# Side-chain swaps in a nanobody against a bacterial HEAT repeat protein

A glutamate on one helix of the target, a bacterial HEAT repeat-containing protein, is held by the starting nanobody in several ways: a lysine pairs with its charge, a tyrosine hydrogen-bonds to its backbone, and phenylalanines lean against it. All structures and binding outcomes here are computed predictions, not measured results.

Target: MKMSEDAADNVRLAFVWACENIATNAPEIFCERLDLFYRLMQDKSERVRREAPEMFRVMGKRKPEYVLPYLEKLQRFAAHDSNPVVRIHSAGAIRITKKALEVNGHAADN

Starting nanobody: QVQLQESGGGLVQAGGSLRLSCAASGTTLSRYFTGWYRQAPGKEREFVATISGKGATKYADSVKGRFTISRDNAKNTVYLQMNSLKPEDTAVYYCAVIELTGSLIQYWGQGTQVTVSS

Modelled complex:
């Protein structure tokens, strides 16, 4: 069974949640797979769409450079999505990613 | 108004080298986070390399040891030296300058094509 594509929405949601937990400690696993979570932001299930941006928040904290190409897309969700939780989670992902990039820029001083 | 002009792309055989340049106007690159990203057909843009305002560098795992980002402050130009090129490096390469104060502001160049033949 393809957990991200074919299962009932509670299975796809559990997949996203598991990936978030794994990425918290091992973000490098997902650096080249962020396109999958962008697709899940467009999932038919509202529950899946609400959770998918949280993967970008988790990755944005540790690997903000990899999330950067998605920020414009996330901004459109944060501004225009009909679901308020999608808007909130997308905005949070943007904020955390920006903060991590700022910290990395200033950390070059020591 | 920030303007970014990429150059240095082209066709090269596997194992070869290219040097990309990104000349900036309307901003001072040493004050911002800048970098190189690439986009292969059918894919999203992906991270290649970044350099901070103070000169700290980061690289994607796929290019580490083969690519080097650098900056010439006198020319307000960022470079990407690409060695040991592989066919999977084929993409349009974009220069980006990132300002994260207040609103999210990203400046992107128009891109330069790099094609690596086997």

Numbering runs sequentially along each chain, not by an antibody scheme. The glutamate is target E65, and the binder's framework covers it along with target Y66, L68, P69 and Y70. Among the binder's loops, CDR3 lies against target K98, L101 and E102, while CDR2 reaches target A108 and D109. Every swap is made in the binder and judged against the current lead, the best design so far.

## Round 1: S52→F + L100→G

S52 in CDR2 grazes target G105 and A108, and L100 in CDR3 rests on target L101 and E102. Together the swaps are expected to hurt, and no reliable pose emerges. Phenylalanine may crowd a tight spot, and glycine gives up nonpolar surface, but the effects cannot be separated.

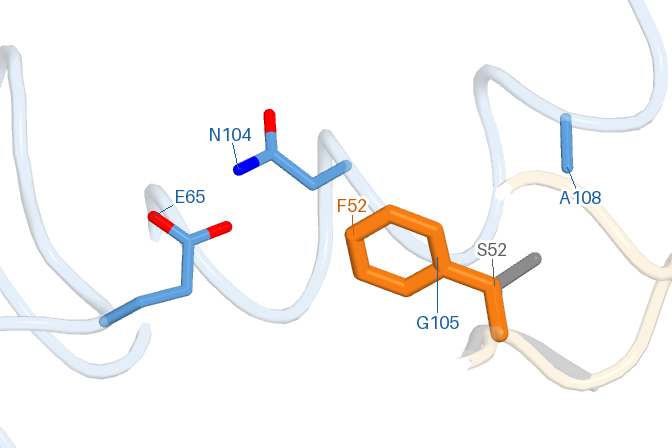
S52→F, overlaid on the earlier pose, with the old side chain gray, the new one orange, and target E65, N104, G105 and A108 blue. These views use one predicted model apiece and draw its polar contacts as dashes; the text counts only contacts that most of the models share.

## Round 2: L100→K

The leucine lying on target L101 and E102 becomes lysine. This is expected to hurt. The binder has no dependable placement, so although lysine could in principle pair with E102, a branched nonpolar side chain probably suits the spot better.

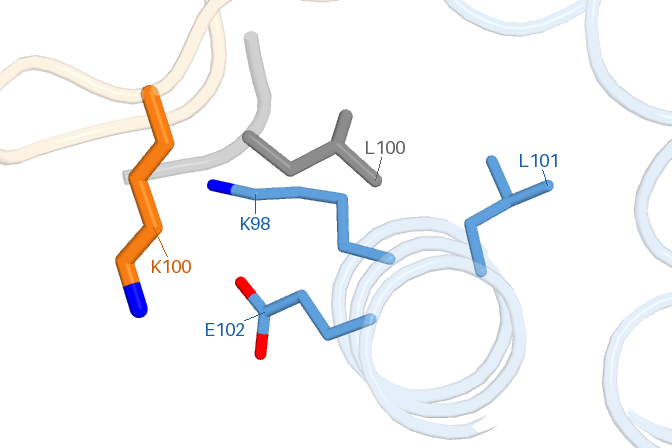
L100→K, overlaid on the earlier pose, with target K98, L101 and E102.

## Round 3: K54→Y

Tyrosine replaces the CDR2 lysine that sits against target D109. The swap is expected to hurt badly, and it leaves the pose uncertain. A bulky ring may fit poorly beside this target loop, though there are no contacts to confirm it.

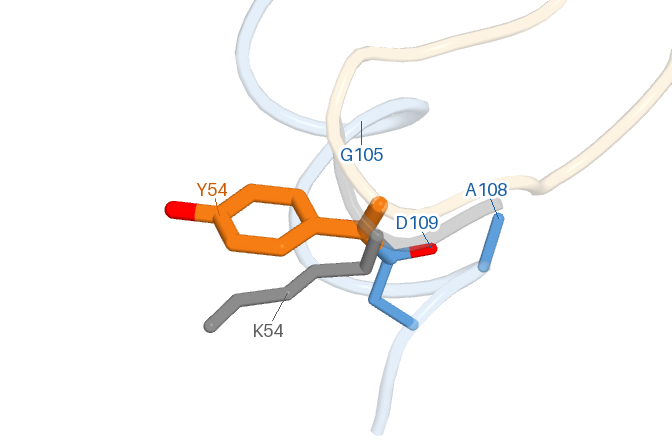
K54→Y beside target G105, A108 and D109.

## Round 4: S103→R

S103 in CDR3, with no consistent partner on the target, becomes arginine. Little change in binding is expected. The arginine only brushes target K98, apparently too lightly for the like charges to matter.

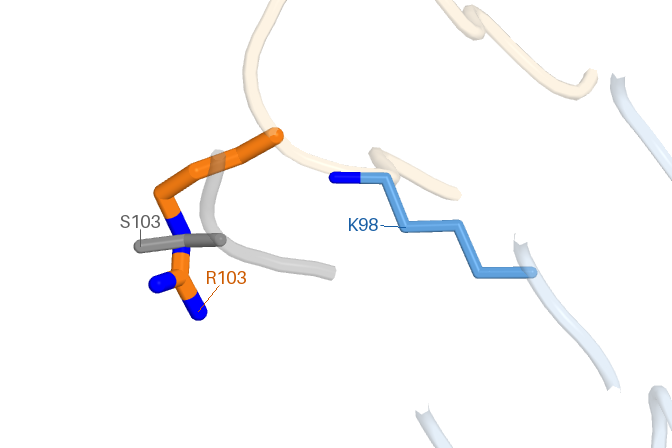
S103→R near target K98.

## Round 5: S103→N

The same unengaged serine becomes asparagine. Predicted binding stays about level. Asparagine also just skims target K98, which suggests a position at the rim of the interface.

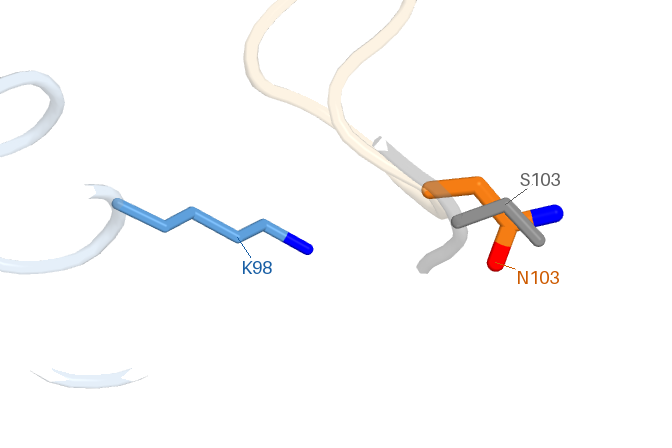
S103→N near target K98.

## Round 6: F33→S + S52→D

F33 in CDR1 presses on target E65 and L101, while S52 lightly meets target G105 and A108. The pair of swaps is expected to hurt a great deal. With no trustworthy pose, either the lost nonpolar bulk at 33 or the new charge at 52 could be responsible.

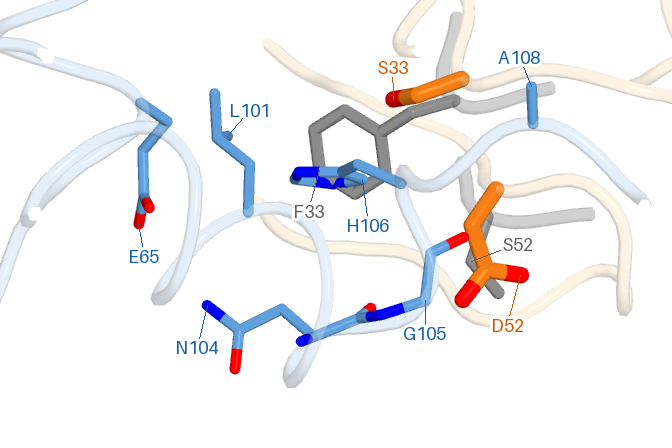
F33→S + S52→D with target E65, L101, N104, G105, H106 and A108.

## Round 7: K54→G + A56→L

These CDR2 residues face the target's terminal loop, K54 at D109 and A56 at A108. Changing both is expected to hurt severely, and the binder finds no clear position. Leucine may be too large here, or glycine may loosen CDR2 in this setting.

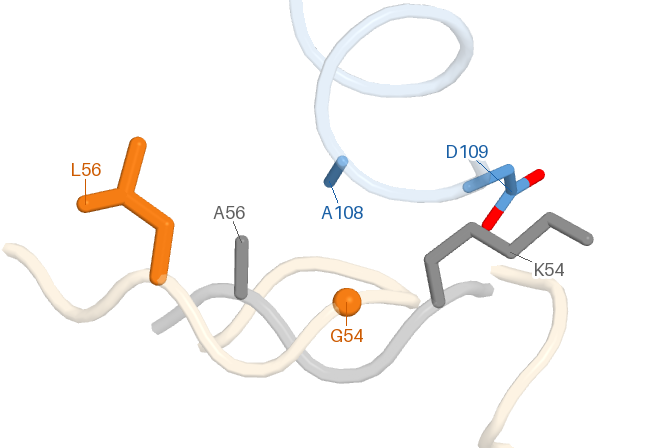
K54→G + A56→L beside target A108 and D109.

## Round 8: L100→Q

Glutamine takes the place of the leucine on target L101 and E102. It is expected to hurt, and the pose is again unresolved. A charged and a neutral polar replacement both fare poorly, which points to leucine's hydrophobic character as the useful feature.

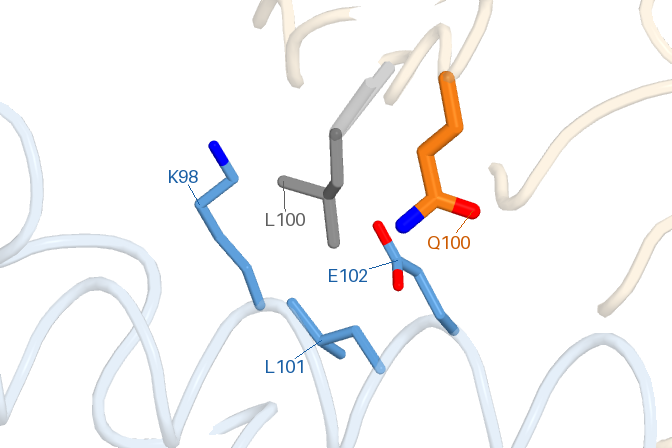
L100→Q, overlaid on the earlier pose, with target K98, L101 and E102.

## Round 9: T50→N + K54→V

T50 in CDR2 just reaches target E65, and K54 lies against target D109. This combination is expected to hurt substantially, so the starting nanobody remains the current lead. No convincing pose is available to show which swap matters or why.

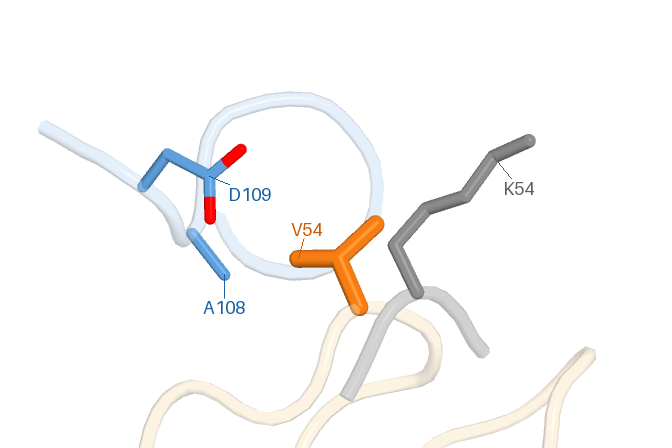
K54→V beside target A108 and D109.

## Round 10: T101→D

T101 in CDR3, which makes no lasting contact with the target, becomes aspartate. The swap is expected to help, and it is carried forward.

The aspartate has no steady partner either, and the contacts that change are in CDR2. Binder S52 now settles on target G105 and hydrogen-bonds to the backbone of target A107, binder A56 meets A107 too, and binder K54 leaves target D109. An indirect shift in how the binder sits is plausible, but the contacts do not explain how aspartate would cause it.

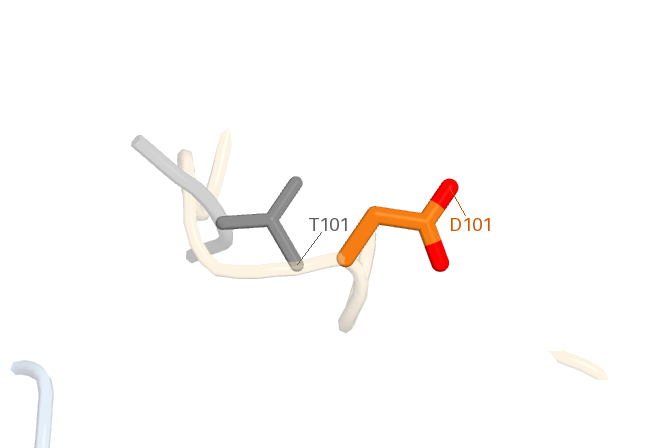
T101→D, with the old binder overlaid on the new pose and no target residue near enough to draw.

## Round 11: Y32→N + I105→R

Neither Y32 in CDR1 nor I105 in CDR3 steadily engages the target. Swapping both is expected to make little difference, and the current lead stands. The new side chains also stay unengaged, while binder E44 picks up a contact with target D35 to no evident benefit.

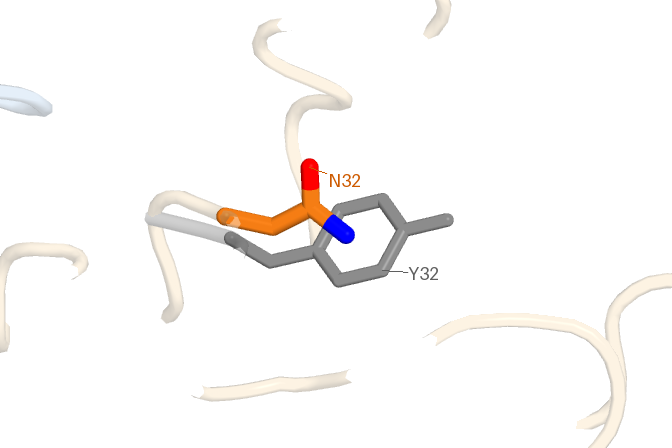
Y32→N, with no target residue near enough to draw.

## Round 12: F33→L + I105→R

In the current lead, F33 spreads over target E65, L101, N104 and G105, whereas I105 has no regular partner. This pair is expected to help, and both swaps are kept.

Leucine retains target L101 and G105, and the arginine makes no stable contact. A smaller nonpolar side chain may sit more comfortably against the helix. Round 11 makes position 33 the likelier source of the gain, but neither swap is tested alone.

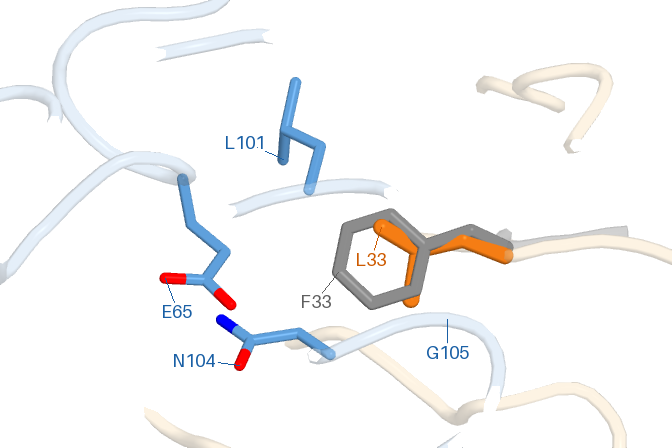
F33→L with target E65, L101, N104 and G105.

## Round 13: K54→G

K54, now resting on target A107 and A108, loses its side chain. The expected effect is roughly neutral, and the lysine stays. Glycine only skirts target G105, A107, A108 and D109, so the lysine looks dispensable in this design. That casts suspicion on A56→L in round 7, although the background there is different.

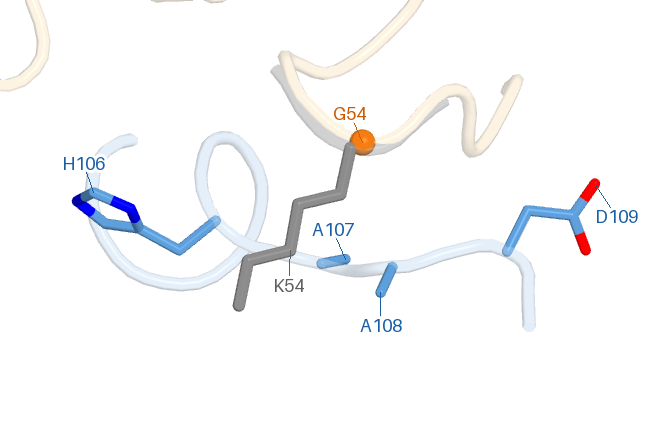
K54→G beside target H106, A107, A108 and D109.

## Round 14: S103→R

Arginine replaces S103, which by now grazes target K98. It is expected neither to help nor to hurt appreciably, and is not kept. The contact with K98 remains faint, as fits a tolerant edge position.

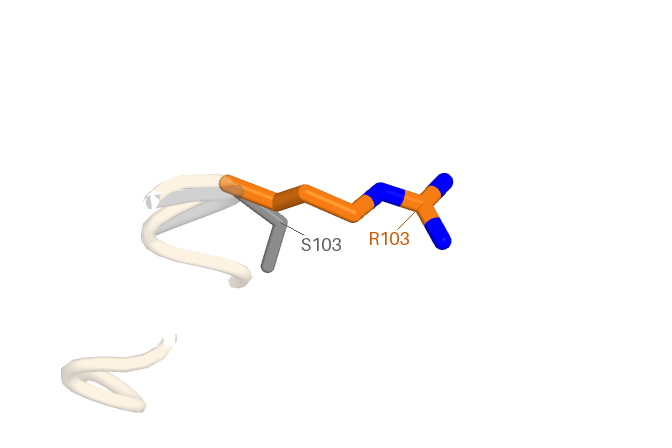
S103→R, with no target residue near enough to draw.

## Round 15: L104→F

L104 in CDR3, lying against target K98 and E102, becomes phenylalanine. The change is expected to help and joins the current lead.

The ring keeps target K98 and trades E102 for target L71 and L101, while binder L100 loses its contact with target H106. The broader side chain probably covers the nonpolar patch between the target leucines more fully.

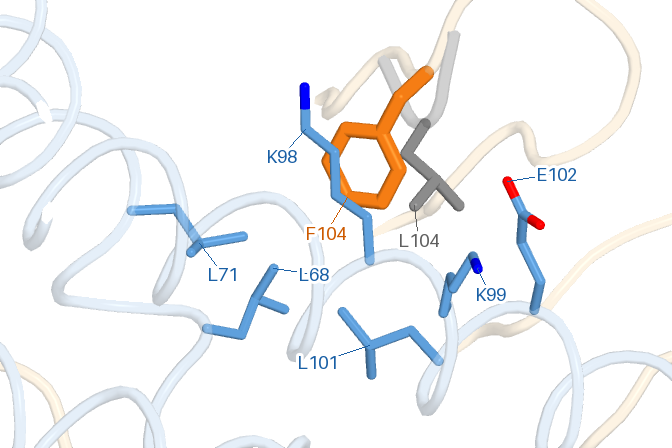
L104→F among target L68, L71, K98, K99, L101 and E102.

## Round 16: F104→E

Glutamate replaces the ring that spans target L71, K98 and L101. This is expected to hurt, so phenylalanine stays.

Glutamate still touches target K98, but it gives up both leucines and brings its negative charge close to target E102. Lost packing and repulsion likely outweigh the contacts gained elsewhere, binder A56 with target A108 and binder L100 with target H106.

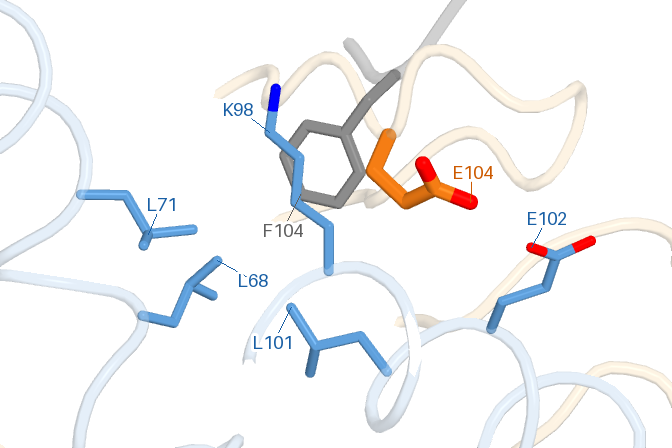
F104→E among target L68, L71, K98, L101 and E102.

## The final design: F33→L + T101→D + L104→F + I105→R

The best design overall comes from round 15. It is predicted to bind far better than the start, with a confidently modelled interface.

Final nanobody: QVQLQESGGGLVQAGGSLRLSCAASGTTLSRYLTGWYRQAPGKEREFVATISGKGATKYADSVKGRFTISRDNAKNTVYLQMNSLKPEDTAVYYCAVIELDGSFRQYWGQGTQVTVSS

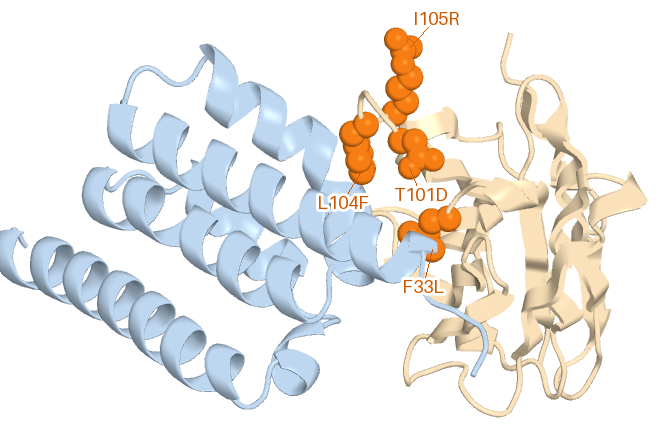
The whole final complex, with the target pale blue, the binder pale orange, and side chains that differ from the start as orange spheres.

## What this target wants from a binder

The predictions favor nonpolar side chains around target L101: leucine at binder 100, phenylalanine at 104 reaching across to target L71, and leucine at 33, which arrives together with R105. They also favor aspartate at binder 101, for no clear structural reason, while position 103 accepts each polar residue tried.

In the favored pose, small CDR2 residues lie close to the target backbone, with binder S52 and G53 hydrogen-bonding to target A107 and G105, respectively. The framework carries much of the rest. Binder Y37 and F47 cover the helix around target E65, binder K58 pairs with E65, and binder E44 pairs with target K73. No round varies these four binder positions, so their importance is inferred from the model alone.

The predictions argue against polar side chains at binder 100, an acid at 104 beside target E102, and tyrosine at 54. Bulk or charge at 52, leucine at 56, serine at 33, asparagine at 50 and valine at 54 also call for caution, though each is seen only alongside another swap.